# Reading the interface between a minibinder and an acyl carrier protein

The target is an acyl carrier protein from Bacillaceae, possibly a single domain of it. The binder is a helical miniprotein of 81 residues.

Target sequence: MTNSQKIKEVLVQLKTEVQTIDSDASWGKAIEKHDLILIGENFNKIDSIEFCHSLKEIHNIDISYGDLLQIIPTLCDSLNMKNEPAFFGEDTSKLAGYYIELF

Starting binder: MSLKERLLENLRRKFKRIISELDKSDDIELAYSILYQFFYIARELREYKEELKELVKEHFKDLEEIAKKKGFLFIIDEFNN

This is the structural model for those sequences.
Amino acid sequence: MTNSQKIKEVLVQLKTEVQTIDSDASWGKAIEKHDLILIGENFNKIDSIEFCHSLKEIHNIDISYGDLLQIIPTLCDSLNMKNEPAFFGEDTSKLAGYYIELF
Amino acid sequence: MSLKERLLENLRRKFKRIISELDKSDDIELAYSILYQFFYIARELREYKEELKELVKEHFKDLEEIAKKKGFLFIIDEFNN
Repeated sequence: MTNSQKIKEVLVQLKTEVQTIDSDASWGKAIEKHDLILIGENFNKIDSIEFCHSLKEIHNIDISYGDLLQIIPTLCDSLNMKNEPAFFGEDTSKLAGYYIELF
Repeated sequence: MSLKERLLENLRRKFKRIISELDKSDDIELAYSILYQFFYIARELREYKEELKELVKEHFKDLEEIAKKKGFLFIIDEFNN
């Protein structure tokens, strides 16, 4: 199975898990399971650096950060998940990562 | 445990993770991305309560110390603009 397919399955798992959150306790446990932190004003996003770490350490998927950045837009589009590019400073010429909306 | 308490604990874990990853980094491009992550979170928390600001301040001291040790302090200066 390709890394792209494995990573897509992790995203599907994350998307499904956030849909079953019904309390503060279940929310905390879901995030701790993947060693991720939610960010943004609605605490509904993860960033690609955290995602890369979770993939490597929790899911044993060895992917370079650069390779992950290449596939995130395509994977999110296939799952109807919003993503947002992040840039160093205010200059849009250097891609630093993506924010992925889980809900 | 409340959602706020869980988010605070995860933030502490995340900040410690960021500092550890910076300390292990040998690649300046990775160091840029790691430091970007810290400052993005710090900016998102600016509008939250004072205890969150103090949490950021505490971990920023540790981040600065590691960045100085590794020769990455100039990257932090870039983000403080």

The target's site spans helices, strands and loops. It mixes acidic residues (D24, E32, D35, D47, E50) with aliphatic ones (I37, I39, I49) and aromatic ones (W27, Y65, F88, Y99).

All structures and changes in binding described here are computed, and none has been confirmed by measurement. Each mutant is built on the best binder so far, called the parent, and replaces it only if predicted to be better.

## 1. R6S/I34E/Q37K/F79W

Against the target, R6S/I34E/Q37K/F79W makes for a worse predicted binder. In the parent, R6 forms a salt bridge with target E32, and Q37 hydrogen bonds to target D47 and E50. I34 grazes target I49, while F79 rests on target F88. Serine cannot keep the salt bridge, and E34 would put charge beside a nonpolar side chain. Either could hurt, but the mutant has no reliable modelled pose to inspect.

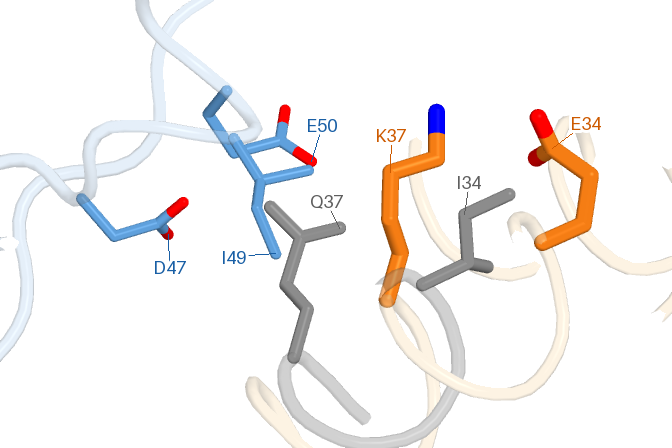
Q37K and I34E near target D47, I49 and E50, with old side chains in gray, new ones in orange and target residues in blue. Here and below, any dashes link polar atoms that lie close in one sampled model; the text counts only contacts that most of the models share.

## 2. L3K/K14A/Y36K/E47P

The complex bearing L3K/K14A/Y36K/E47P is likely looser than the parent's, and its geometry is uncertain. Alanine removes K14's salt bridges to target D47 and E50. Lysines replace L3, which lies against target D24 and W27, and Y36, which meets target A86, F88, A96 and Y99. Binder E47 hardly reaches the target, but proline there could disturb helix 2.

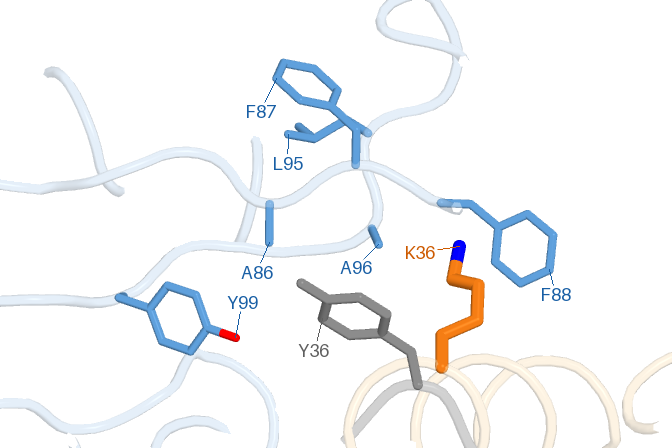
Y36K beside target A86, F88, A96 and Y99.

## 3. R17Y/E21V

The predicted call on R17Y/E21V is reduced binding. The parent's R17 pairs with target D35 and hydrogen bonds to target H53, which binder E21 only brushes. Tyrosine cannot supply the positive charge, a plausible cost, although the mutant cannot be placed well enough to check.

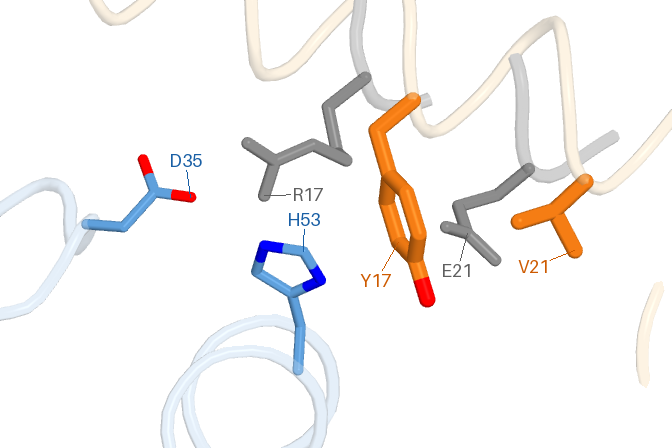
R17Y and E21V near target D35 and H53.

## 4. K14Q/I41V

With K14Q/I41V installed, the binder is expected to be inferior, and no dependable pose emerges. Binder I41 has no steady target contact, so suspicion falls on K14, in helix 1. Glutamine can hydrogen bond but cannot form salt bridges with target D47 and E50. I41V might still matter through the binder's own packing.

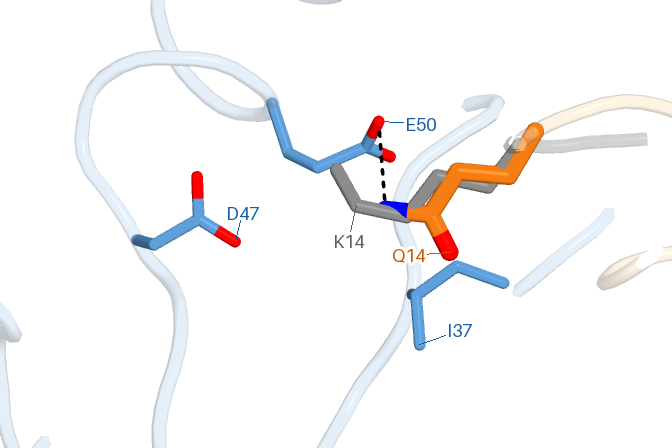
K14Q with target I37, D47 and E50.

## 5. R13P/R17Y/Q37Y/Y40V

R13P/R17Y/Q37Y/Y40V makes for a poorer binder in the prediction. Both arginines form salt bridges with target D35 in the parent, and proline also risks bending helix 1. In helix 2, Q37Y adds bulk near target D47 and I49, while Y40V removes a ring lying against target I39 and Y99. With the pose unresolved, these possible costs cannot be separated.

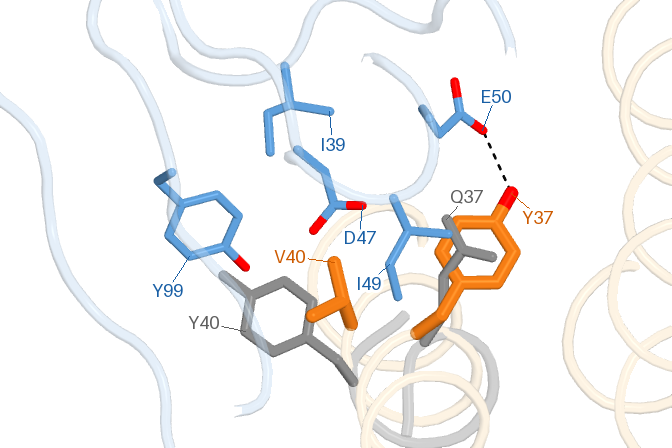
Q37Y and Y40V among target I39, D47, I49, E50 and Y99.

## 6. N10L/L11E

The target likely holds N10L/L11E more loosely than it holds the parent. Both original side chains sit against target I37. Leucine should suit that neighbor, but a glutamate would have to shed water with no charged partner in return. That remains an inference, since the model finds no convincing arrangement.

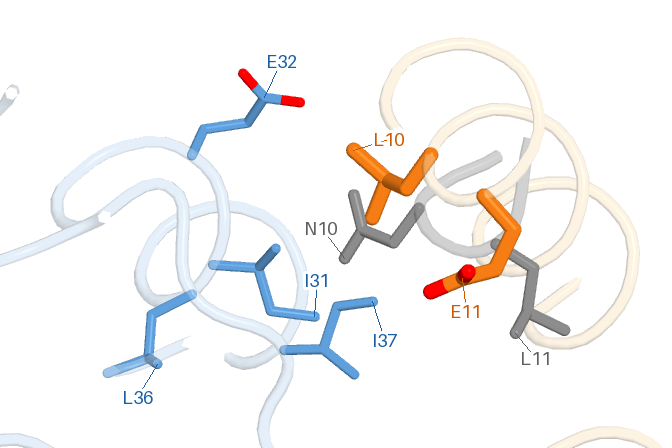
N10L and L11E near target I31, E32, L36 and I37.

## 7. L7F/Y36E/E44R/Y48L

L7F/Y36E/E44R/Y48L is predicted to reduce binding. The parent's L7 and Y48 both touch target F43, and E44 just reaches target G40. Like the earlier lysine, glutamate at binder position 36 would bring charge to the largely nonpolar patch around target A86 and F88. It is only one suspect in a mutant whose placement is unclear.

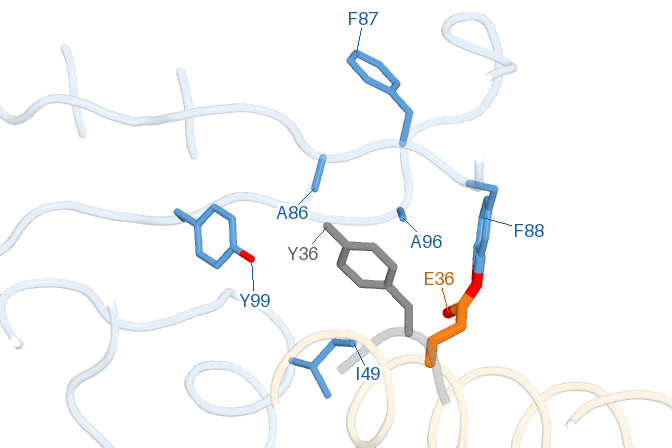
Y36E facing target A86, F88, A96 and Y99.

## 8. L3N/N10P/L11Y/Y40W

Carrying L3N/N10P/L11Y/Y40W, the binder is expected to prove inferior, with no trustworthy pose. L3N gives up a leucine beside target W27. L11Y and Y40W enlarge side chains already touching target I37 and I39, respectively. Proline at position 10 lacks the backbone NH that a helix needs, so the problem may lie in the fold.

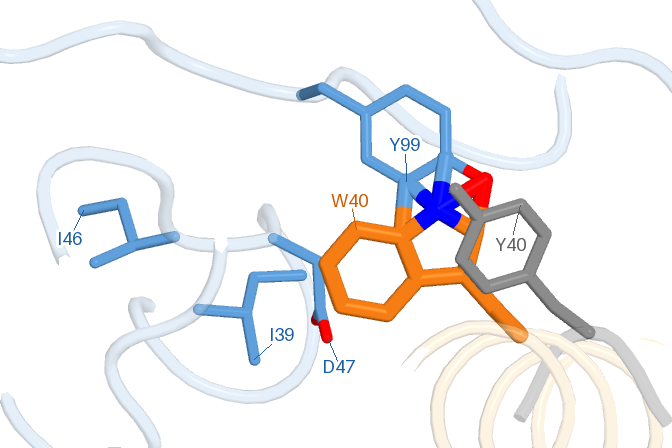
Y40W near target I39, D47 and Y99.

## 9. Y36V/Y48H

Y36V/Y48H makes for a better predicted binder and becomes the parent. Y36 had broad contact with target A86, F88, A96 and Y99, including a hydrogen bond to Y99. Valine only skims target A86, F87 and Y99. H48 keeps the tyrosine's contact with target F43 and adds target W27.

The pose also shifts. Binder L3 moves from target W27 to A25, L7 from F43 to W27, and N10 from I37 to E32. Perhaps a smaller, uncharged residue at position 36 lets the helices settle differently, though H48 could equally be responsible. A residue with many contacts is not necessarily the best one for its position.

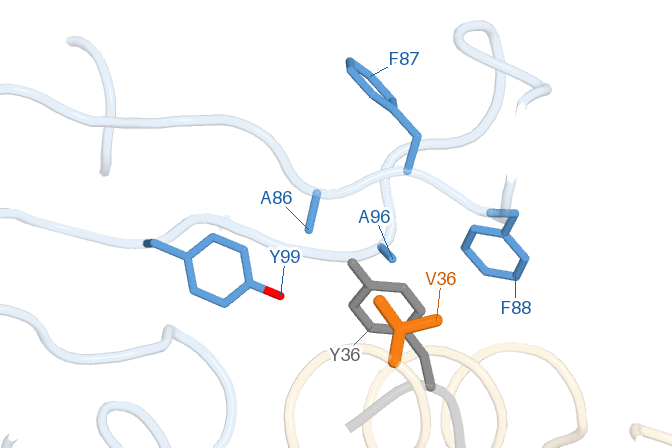
Y36V with target A86, F87, F88, A96 and Y99.

## 10. N10A/I34P

The complex with N10A/I34P is likely far looser than the new parent's. N10 now lies against target E32, and I34 against target I49. Alanine shortens the first side chain, while proline alters the second and may kink helix 2. The kink seems the larger risk, but there is no credible pose to support this.

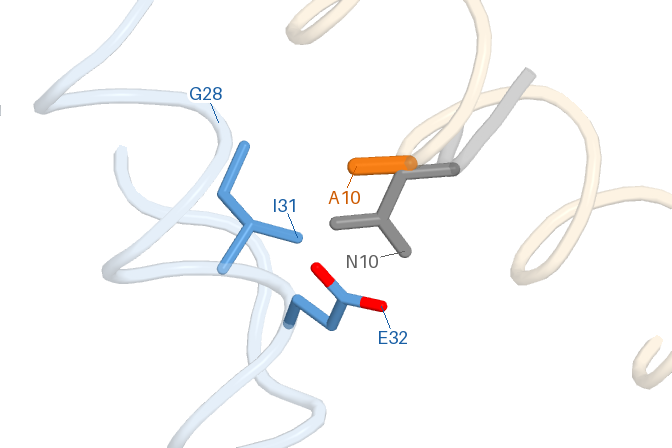
N10A near target G28, I31 and E32.

## 11. F15W/E21A/Q37M/L52M

The prediction for F15W/E21A/Q37M/L52M is sharply reduced binding, without a settled pose. In this parent, Q37 hydrogen bonds to target S48 and Y65 and to the backbone of target S48, I49 and A96. Methionine would need similar room while giving up that network. F15W and L52M also reshape contacts with target I37 and W27, respectively, whereas E21 is peripheral.

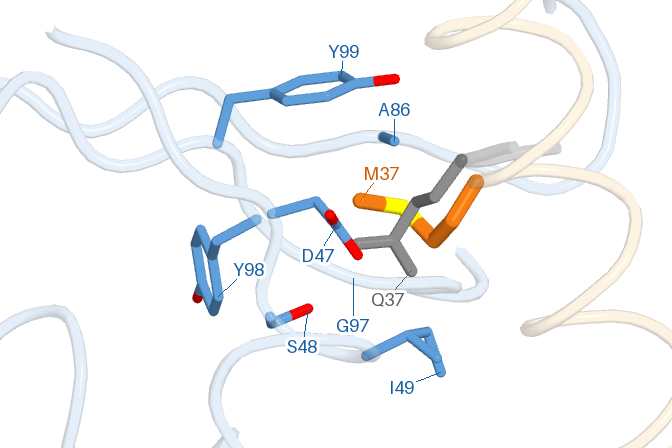
Q37M among target D47, S48, I49 and Y99.

## 12. L30A/E51P

With L30A/E51P installed, the binder is expected to be far inferior. Alanine trims away the leucine that meets target Y65. E51P removes a negative charge close to target D24, which should help, but puts proline in helix 3. Lost packing or a strained backbone could outweigh that relief, and no clear pose tells them apart.

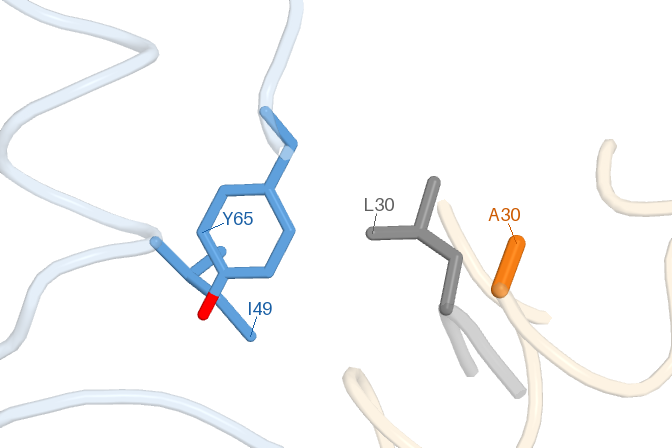
L30A beside target I49 and Y65.

## 13. L3D/R13M/Q37V/E51Y

L3D/R13M/Q37V/E51Y makes for a far better predicted binder, and all four mutations are carried forward. Where E51 placed like charge near target D24, Y51 lies against it and forms a hydrogen bond. Trading repulsion for a bond is an appealing explanation, though it is not tested alone.

V37 loses the glutamine's hydrogen bonds but stays against target D47 and I49, suggesting that a compact side chain suffices. D3 touches target A25 as leucine did, and position 13 has no steady contact before or after. Elsewhere, binder V36 gains target A96 and K49 gains target F43. H48 leaves target W27 and F43, and Y32 loses a hydrogen bond to the backbone of target G89.

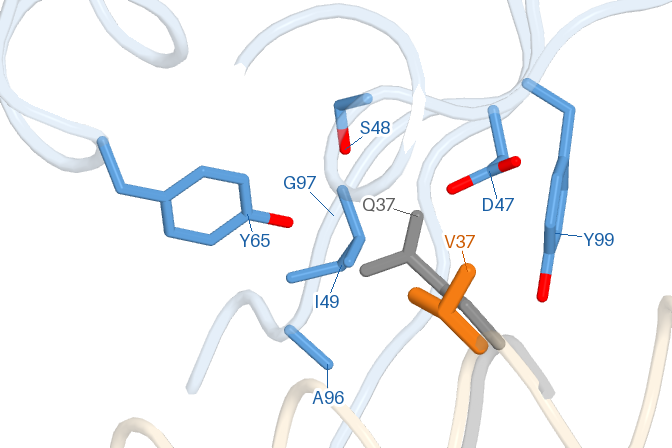
Q37V near target D47, S48, I49 and Y65.

## 14. K14R/E44D

The complex bearing K14R/E44D is likely about as tight as the parent's, so neither mutation is kept. K14 forms salt bridges with target D35 and E50. Arginine retains only the D35 bridge, stays against target I37 and reaches target I31. D44 keeps the glutamate's contact with target I39 and adds a hydrogen bond to the backbone of target G40. Both mutations preserve charge, and the gains and losses may simply balance.

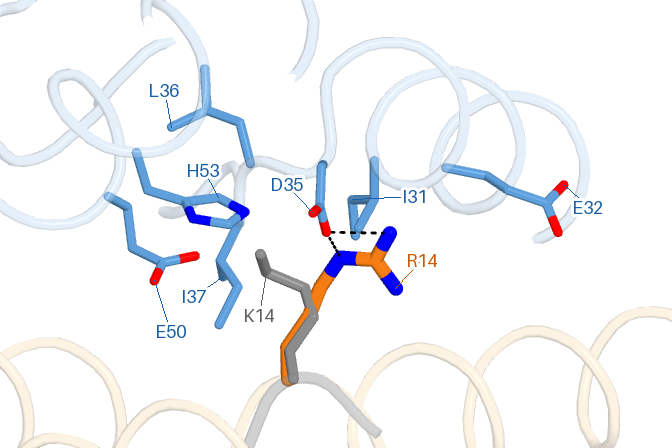
K14R with target I31, D35, I37 and E50.

## 15. V37A/F74E

V37A/F74E is predicted to enhance binding, and it becomes the parent. Alanine still contacts target D47 and I49. F74, in helix 4, had no steady target contact, and E74 only grazes target G89. Binder Y32 regains its hydrogen bond to the G89 backbone and S33 settles against target I49, while R17 loses target E50 and H53. A smaller residue 37 may let helix 2 sit closer, but F74E could also contribute.

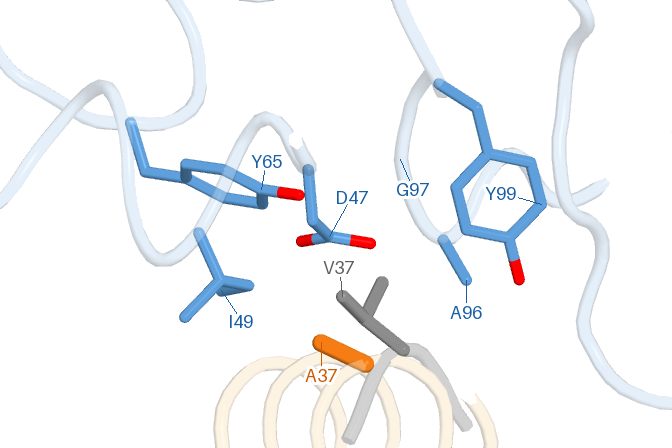
V37A beside target D47, I49, Y65 and A96.

## 16. L30A/L52E

With L30A/L52E, the binder is expected to prove much inferior. A30 loses the leucine's contact with target Y65. E52 still touches target W27, but now presents a charged side chain to the ring where leucine offered a nonpolar one. Binder S33 also loses target I49, and Y40 loses its hydrogen bond to target K45. L30A appears in both this mutant and mutant 12, which suggests the leucine matters, although neither isolates it.

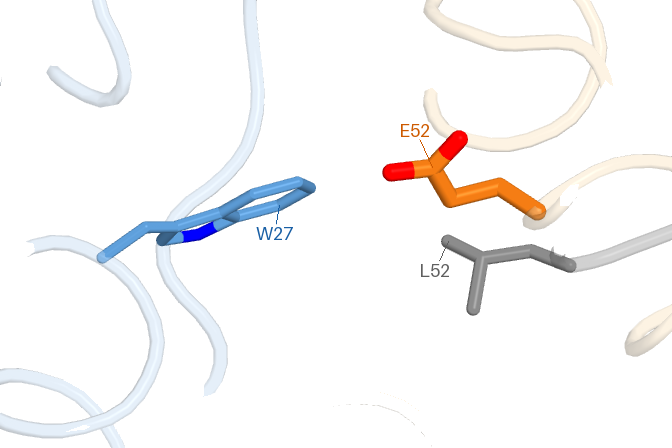
L52E against target W27.

## 17. L7A/N10D/E29Q/Y51G

L7A/N10D/E29Q/Y51G makes for a far worse predicted binder. Glycine removes Y51's packing and hydrogen bond with target D24, and D10 brings like charge close to target E32. A7 touches target G28 instead of W27. Q29 gives up the glutamate's contact with target F88 and merely brushes target K94. Binder K4 gains a salt bridge to target D24 and L11 reaches target W27, apparently too little to compensate.

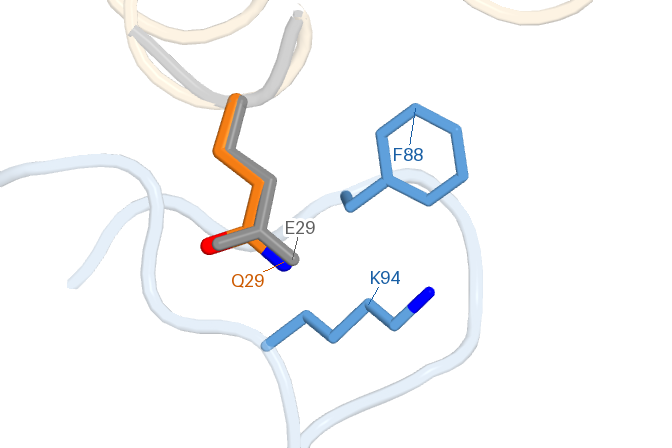
E29Q near target F88 and K94.

## What the target wants from a binder

The best design is mutant 15, which differs from the start by L3D/R13M/Y36V/Q37A/Y48H/E51Y/F74E. It is predicted to bind far better than the starting binder, and its interface is modelled with confidence.

Final binder: MSDKERLLENLRMKFKRIISELDKSDDIELAYSILVAFFYIARELREHKEYLKELVKEHFKDLEEIAKKKGFLEIIDEFNN

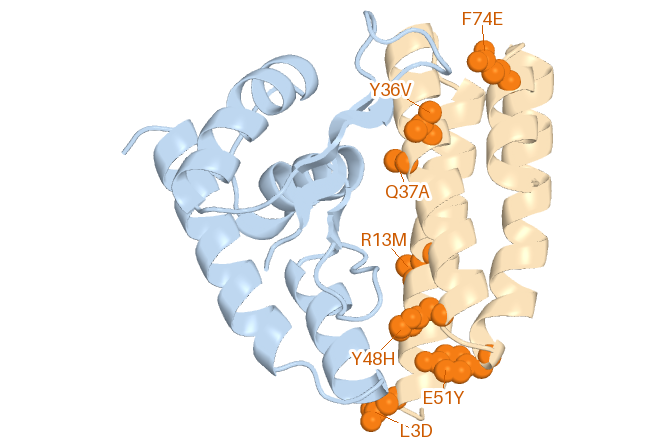
The final complex, with the target in pale blue, the binder in pale orange and side chains that differ from the start as orange spheres.

Every mutant combines mutations, so preferences at single positions are inferences. The predictions favor nonpolar side chains over the target's hydrophobic surfaces. Binder L7, L45 and L52 cover target W27, L11 and I41 meet target I37, and L30 meets target Y65. Along helix 2, binder I34 rests on target I49, Y32 on F88, and Y40 on I39, K45 and Y99.

In the middle of that helix, the predictions favor small, uncharged residues: valine at position 36 and alanine at 37, the latter facing target D47 and I49.

Near the target's acids, they favor positive charge or a hydrogen bond donor. Binder R6 pairs with target E32, and K14 with D35 and E50, though arginine appears tolerable at position 14. Binder K49 and Y51 both engage target D24.

The patterns to avoid are acidic residues facing target D24 or E32, charge at binder positions 11, 36 or 52, and long or bulky replacements at 37. The predictions also discourage trimming L7, L30 or Y51 and placing proline within the binder's helices.